A tyrosine on one of the target's strands lay at the edge of the binding site, where several loop residues of the binder gathered around its ring. The target was a DUF1737 domain-containing protein from an unclassified Microcoleus, possibly a single domain of it.

Target sequence: MNFDADRHIEGVPAGIEDVMSCVESILGDTWQKTGFGCLEIESERVKNGKIRVVVKGSTYYRYVITDAEVKKWLSGK

Starting nanobody, numbered sequentially along the chain: QVQLQESGGGLVQAGGSLRLSCAASGTSGLILVMGWYRQAPGKERELVAGITLSGRTNYADSVKGRFTISRDNAKNTVYLQMNSLKPEDTAVYYCAVLLPNPDNPDEYEEYWGQGTQVTVSS

Predicted complex (target, then binder):
């Protein structure tokens, strides 16, 4: 099974904004439904200017973000 | 349990416009990516456009500048605005969504709609 990133929606590039949208969505849902929750976020620098991010709630959402994205995100603060 | 309800297809003259919609229901997690594929007779299914939770997009080269994808996260609905339609855009258009696999959270699963016909006459 050979996925070409340009040919499948799995290959649509996610970025740091998607990490933040994921966090907001999970927390908003938790606040609306129960008000109780725990969310764990792990990150690790990996090769070639990339950072792996895992958002751990009831299921795991995985992202890879780049040094360039982080720099751009911080500069817009 | 995931259901995708597509609408908006039809017959249109070249140069015209159509807007496709697809509402997702029965989801057990966040919809990571929503998008559209198309398949013309005798051809392989191809990605037309996709959009992430935060709004990042990707388009097939053949539709760039003519098609616009958008999503409404509150409604779990994705739209495809198709302008400047050409006969070669004639195809069945399928809505697709990417969700975490409920039985294996390390994996993602693609779900597909039933398809809606778009026919562009010259």
């Amino acid at each position: 099974m050979n996925f070409d990133a340009d040919r499948h929606i799995e290959g649509v590039p996610a970025g740091i904004e998607d990490v933040m949208s994921c966090v907001e969505s999970i927390l908003g849902d938790t606040w609306q439904k129960t008000g109780f929750g725990c969310l764990e976020i792990e990150s690790e620098r990996v090769k070639n200017g990339k950072i792996r991010v895992v958002v751990k709630g009831s299921t795991y959402y995985r992202y890879v973000i780049t040094d360039a994205e982080v720099k751009k995100w911080l500069s817009g603060k | 349990q995931v259901q995708l309800q597509e609408s908006g297809g039809g017959l249109v003259q070249a140069g015209g416009s159509l807007r496709l919609s697809c509402a997702a229901s029965g989801t057990s997690g966040l919809i990571l990516v929503m998008g559209w594929y198309r398949q013309a007779p005798g051809k392989e299914r191809e990605l037309v456009a996709g959009i992430t939770l935060s709004g990042r997009t990707n388009y097939a080269d053949s539709v760039k500048g003519r098609f616009t994808i958008s999503r409404d996260n509150a409604k779990n609905t994705v739209y495809l605005q198709m302008n400047s339609l050409k006969p070669e855009d004639t195809a069945v258009y399928y809505c697709a969504v990417l969700l975490p696999n409920p039985d294996n959270p390390d994996e993602y699963e693609e779900y597909w709609g039933q398809g809606t016909q778009v026919t562009v006459s010259s």

All structures were predicted, and each effect came from comparing modelled interfaces, not from measurement. Each step made swaps in the binder and was judged against the best design so far, the reference.

Step 1 changed leucine 30 to serine in CDR1. The leucine had packed against the target's Cys22, Ser25 and that tyrosine, Tyr61, to which its backbone also hydrogen-bonded. The swap was expected to hurt. The variant could not be placed reliably, perhaps because serine was too small and polar for this largely nonpolar patch.

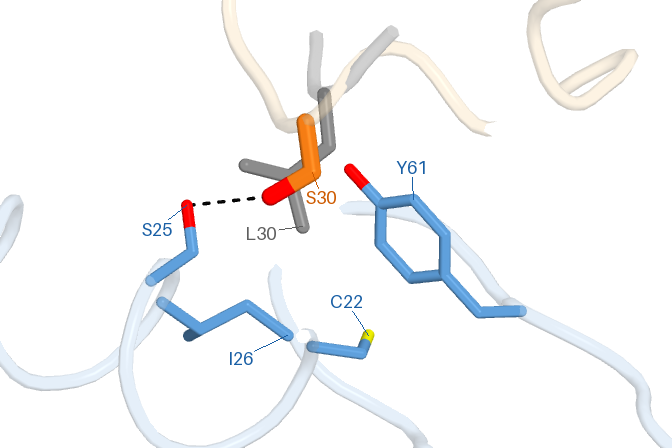
Leucine 30 to serine, with the old side chain gray, the new one orange and the target's Cys22, Ser25, Ile26 and Tyr61 blue. Throughout, dashed lines are the polar contacts of just the one model drawn; only those that persist from model to model count as bonds in the text.

Step 2 took the same leucine 30 to glycine, with threonine 57 to glutamate and asparagine 58 to glutamine in CDR2. Thr57 had grazed the target's Val12, and Asn58 had rested on it. A far weaker binder was expected. Its position was uncertain, and losing the leucine was only one possible cause.

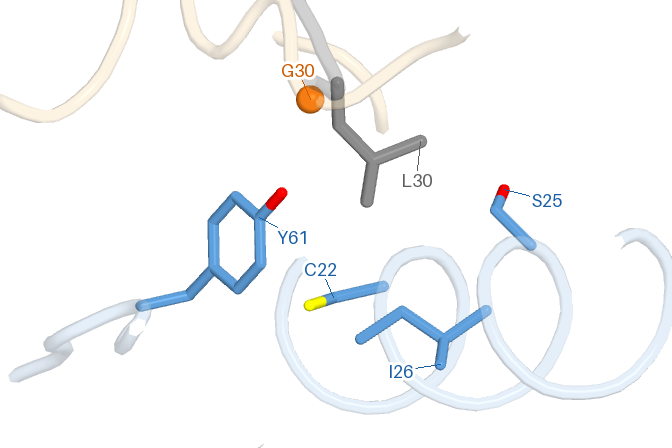
Leucine 30 to glycine, laid onto the earlier pose near the target's Cys22 and Tyr61.

Step 3 paired glycine 29 to phenylalanine with tyrosine 108 to asparagine. The glycine had brushed the target's Tyr61, while the CDR3 tyrosine had hydrogen-bonded to the backbone of the target's Arg62. This design was expected to be a stronger binder and became the reference. Phe29 packed on the target's Thr59, Asn108 just reached its Glu10, and the binder's Pro105 gained contact with its Tyr60. Broader coverage of the strand may explain the gain, though neither swap was tried alone.

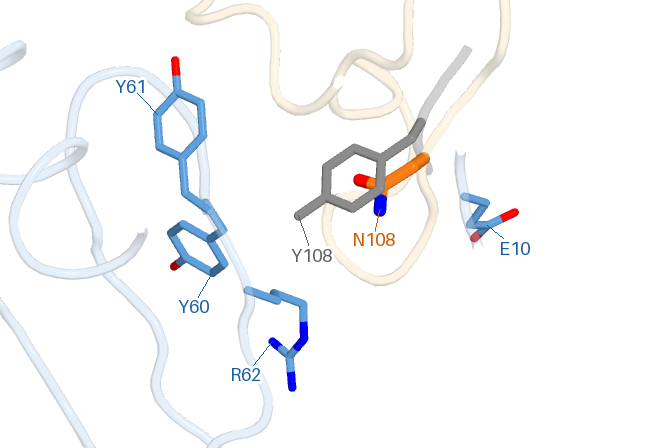
Tyrosine 108 to asparagine beside the target's Glu10 and Arg62.

Step 4 changed valine 33 to phenylalanine, where the valine had nestled against the target's Ile9 and Val12. This was expected to hurt badly. No dependable complex emerged, suggesting that the space suited a compact side chain and could not take a ring.

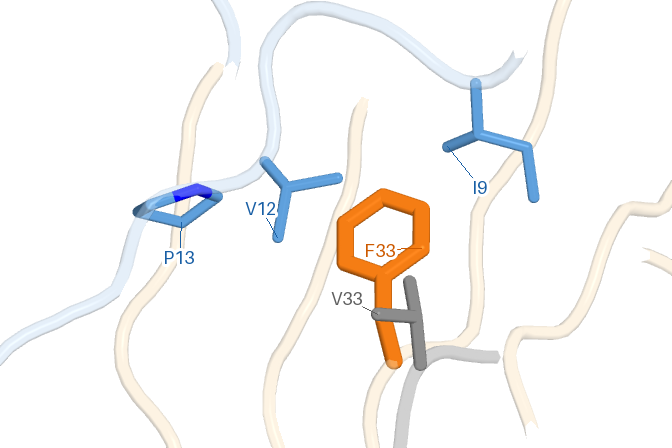
Valine 33 to phenylalanine beside the target's Ile9 and Val12.

Step 5 combined arginine 56 to glutamine with threonine 57 to leucine. Thr57 lay at the fringe, whereas Arg56 had hydrogen-bonded to the backbone of the target's Pro13 and Ala14, lain along its Ala14 and Gly15, and formed a salt bridge with its Glu69. The pair was expected to give a weaker binder. Both new residues only skimmed the target, so the loss of arginine's reach and charge was the likelier cause.

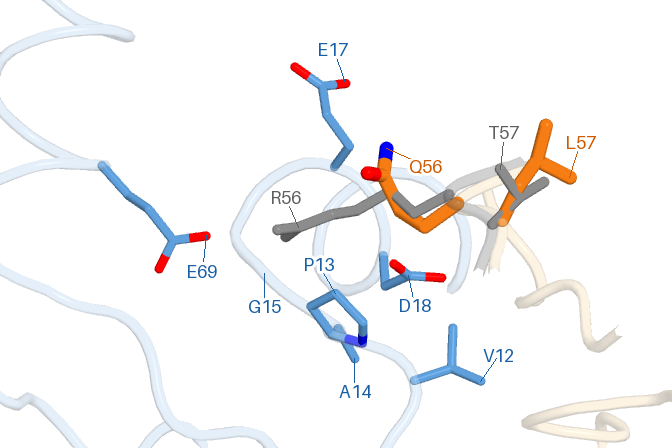
Arginine 56 to glutamine and threonine 57 to leucine near the target's Val12, Ala14 and Glu69.

Step 6 introduced leucine 30 to phenylalanine, valine 33 to proline and proline 100 to tyrosine. On the target, Leu30 had occupied its usual patch, now including Ile26, Val33 had touched Ile9 and Val12, and Pro100 had sat on Thr59 and Tyr61. Together the swaps were expected to hurt severely. With three packing residues altered and no trustworthy placement, blame could not be divided.

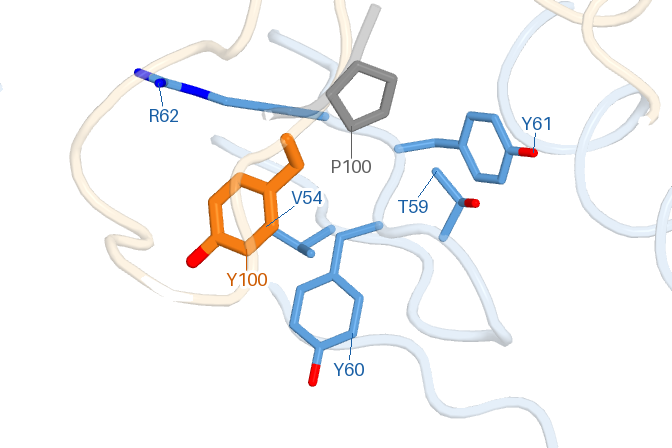
Proline 100 to tyrosine near the target's Thr59 and Tyr61.

Step 7 changed leucine 98 to glutamate, at a CDR3 position that had packed on the target's Glu10. The variant was expected to bind more weakly. Glu98 hydrogen-bonded to the backbone of the target's His8, and Asn58 to that of its Gly11, but the binder's Leu47 and Glu110 lost contact with the target's Ile9. The new bonds probably could not offset the lost packing and an acid placed near another acid.

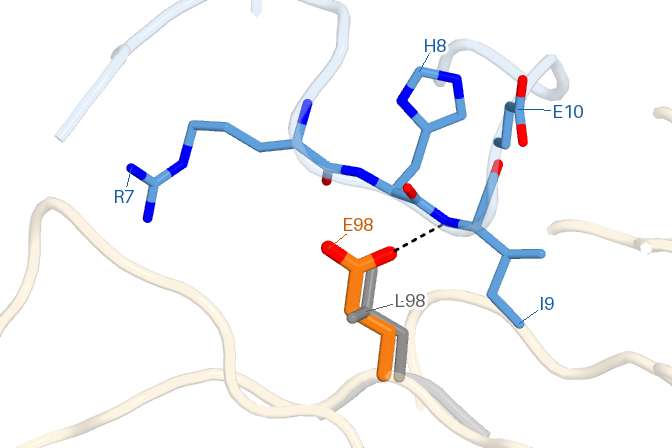
Leucine 98 to glutamate near the target's His8, Ile9 and Glu10.

Step 8 changed aspartate 106 to tyrosine, replacing a salt-bridge partner of the target's Arg62. Predicted binding stayed about level, and the swap was not kept. Tyr106 packed on the target's Tyr60, while its backbone and the binder's Asn108 hydrogen-bonded to Arg62, apparently an even trade.

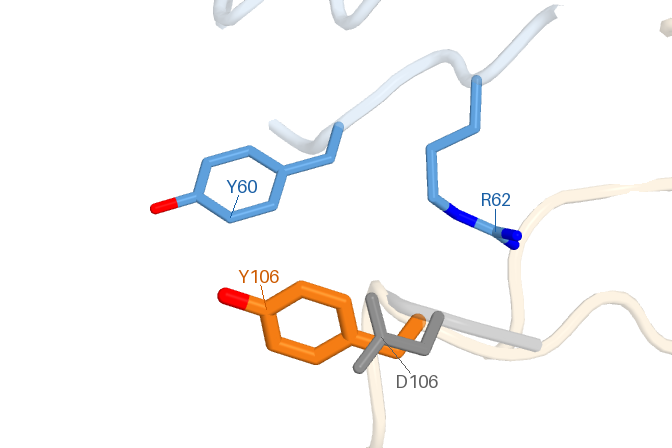
Aspartate 106 to tyrosine beside the target's Tyr60 and Arg62.

Step 9 joined leucine 30 to isoleucine with glycine 50 to tyrosine. The leucine had filled the patch beside the target's Tyr61, and the glycine had scarcely met its Val12. A weaker binder was expected. Ile30 kept most of the old contacts, but Tyr50 reached the target's Met1 and the binder shifted, pulling its framework residues Tyr37 and Leu47 off the target's Ile9. Crowding by the new ring was a plausible cause.

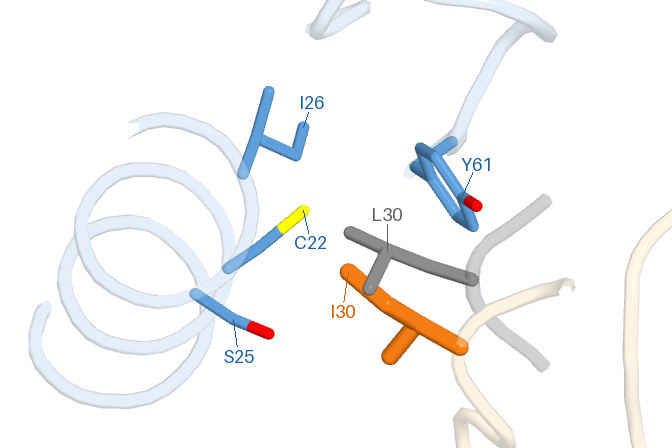
Leucine 30 to isoleucine among the target's Cys22, Ile26 and Tyr61.

Step 10 brought leucine 32 to isoleucine, asparagine 58 to aspartate and glutamate 109 to tyrosine. Leu32 had leaned on the target's Tyr61 and Asn58 on its Val12, while Glu109 had no lasting contact. The set was expected to help, and all three passed into the reference. Ile32 and Asp58 retained that packing, Tyr109 stayed clear, and Asp58 added a salt bridge to the target's Arg7. That charge pair was the most visible explanation, although it was never isolated.

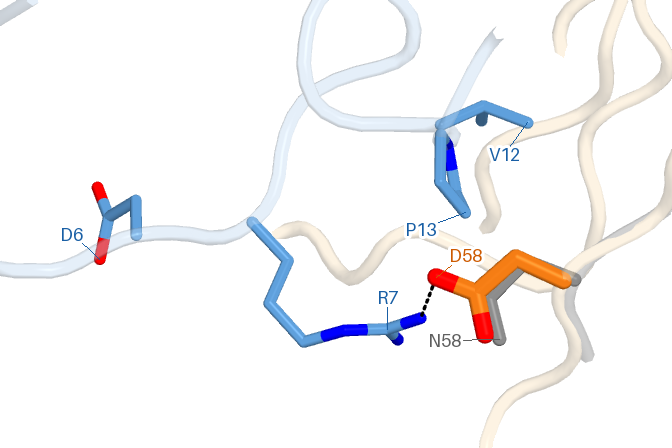
Asparagine 58 to aspartate near the target's Arg7 and Val12.

Step 11 made glycine 50 to isoleucine and serine 54 to glycine. Gly50 had lain just within reach of the target's Val12. Ser54 had packed on its Glu17 and Asp18, hydrogen-bonding to Asp18 through both side chain and backbone. The result was expected to be a much weaker binder. Gly54 kept only the backbone bond, and Ile50 took up Val12 as the binder's Val33 and Thr52 lost it. The missing hydroxyl and the added bulk may both have mattered.

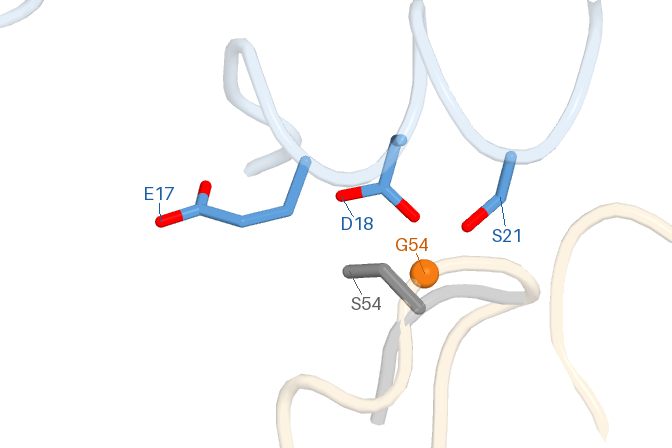
Serine 54 to glycine beside the target's Glu17 and Asp18.

Step 12 tried tyrosine 59 to aspartate and proline 100 to aspartate. The tyrosine had lightly touched the target's Arg7, and the proline had packed on its Thr59 and Tyr61. The swaps were expected to hurt greatly. The model found no convincing arrangement, leaving the cause open.

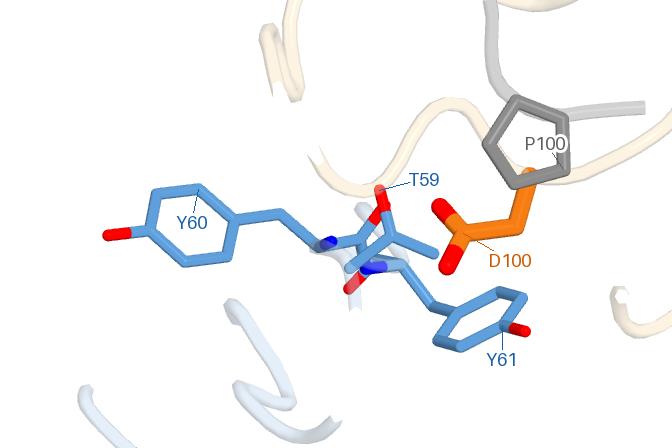
Proline 100 to aspartate, laid onto the earlier pose beside the target's Thr59 and Tyr61.

Step 13 coupled proline 100 to lysine with aspartate 106 to glutamate, altering the same strand contact and the salt-bridge partner of the target's Arg62. A much weaker binder was again expected. Its placement was unreliable, and since glutamate preserved the charge, suspicion fell more on the proline swap.

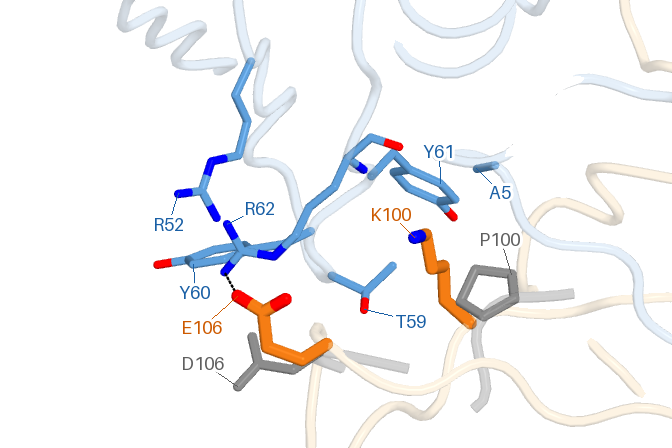
Proline 100 to lysine and aspartate 106 to glutamate near the target's Thr59, Tyr61 and Arg62.

Step 14 changed only proline 100 to tryptophan, over the target's Thr59 and Tyr61. Even alone, it was expected to hurt badly, and the binder did not settle into a credible position. Every design with an aromatic or charged residue here had fared poorly, so proline probably supplied both a close fit and a rigid loop shape.

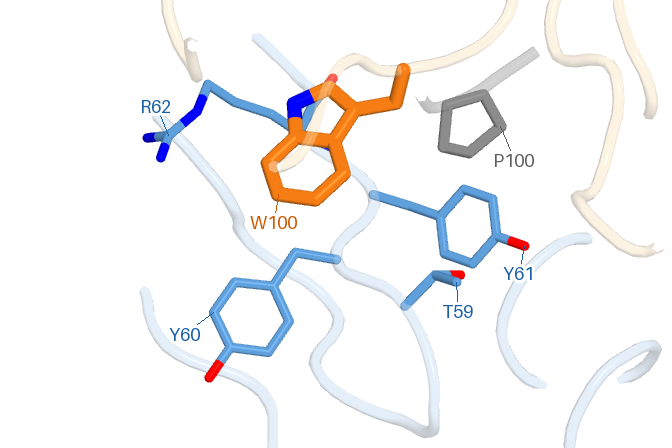
Proline 100 to tryptophan beside the target's Thr59 and Tyr61.

Step 15 combined glycine 35 to methionine, threonine 52 to glycine and leucine 98 to methionine. On the target, Gly35 had grazed Ile9, Thr52 had packed on Val12 and hydrogen-bonded to Asp18, and Leu98 had covered Ile9 and Glu10. Far weaker binding was expected. The binder moved, with Met35 making no stable contact, Gly52 hardly reaching Asp18 and Met98 lying on the target's Arg7. The binder's Val33 lost Ile9, and its Tyr37 lost a hydrogen bond to that residue's backbone, so several anchors seemed to give way together.

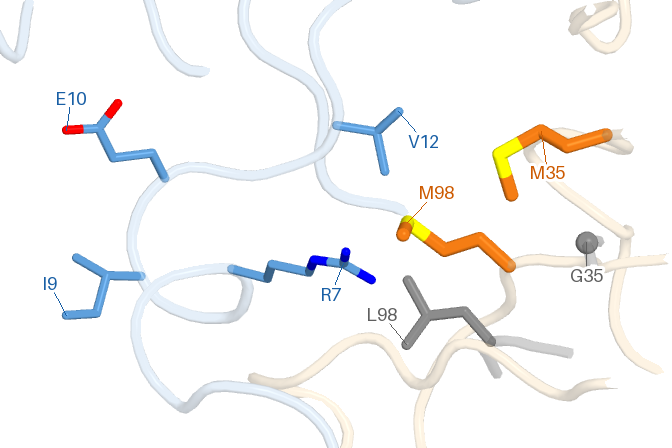
Leucine 98 to methionine and glycine 35 to methionine near the target's Arg7, Ile9 and Glu10.

Step 16 revisited aspartate 106 to tyrosine in the updated reference, where the aspartate still paired with the target's Arg62. This time the swap was expected to help, and it was kept. Tyr106 again packed on the target's Tyr60 and made a backbone hydrogen bond to Arg62. These contacts did not explain the difference from step 8, though the swaps from step 10 may have altered the balance.

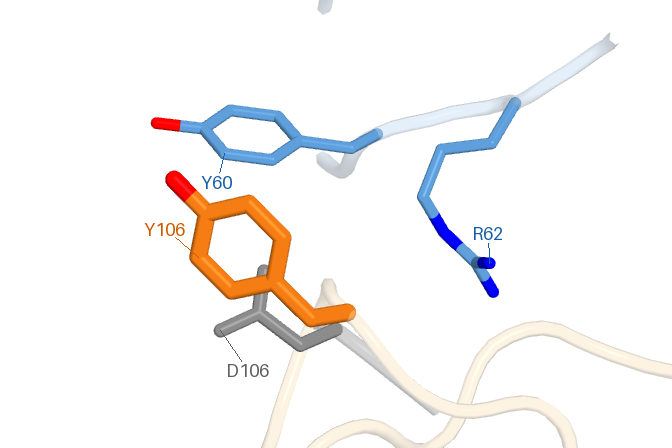
Aspartate 106 to tyrosine with the target's Tyr60 and Arg62.

That design was the best overall, carrying Phe29, Ile32, Asp58, Tyr106, Asn108 and Tyr109. It was expected to be a far stronger binder than the start, with moderate confidence in the modelled interface.

Final sequence: QVQLQESGGGLVQAGGSLRLSCAASGTSFLIIVMGWYRQAPGKERELVAGITLSGRTDYADSVKGRFTISRDNAKNTVYLQMNSLKPEDTAVYYCAVLLPNPDNPYENYEYWGQGTQVTVSS

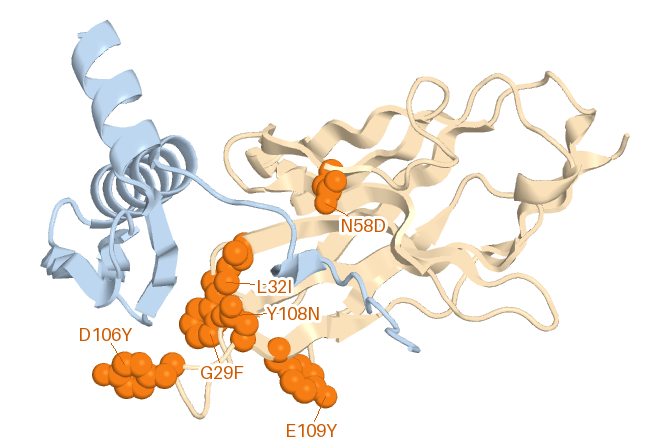
The final complex, with the target pale blue, the binder pale orange and side chains differing from the start as orange spheres.

The predictions favored close nonpolar packing from the binder's Leu30 and Pro100 around the target's Tyr61, and from its Val33, Tyr37, Leu47 and Leu98 around the target's Ile9. In CDR2, the preferred designs offered hydroxyls at 52 and 54 to the target's Asp18, an arginine at 56 to its Glu69 and an acid at 58 to its Arg7. Aromatic rings at binder positions 29 and 106 extended coverage to the target's Thr59 and Tyr60, with the benefit at 106 depending on context. The predictions disfavored a small polar residue at 30, a ring at 33, an acid at 98 and replacing Pro100, and, less conclusively, added bulk at Gly35 or Gly50.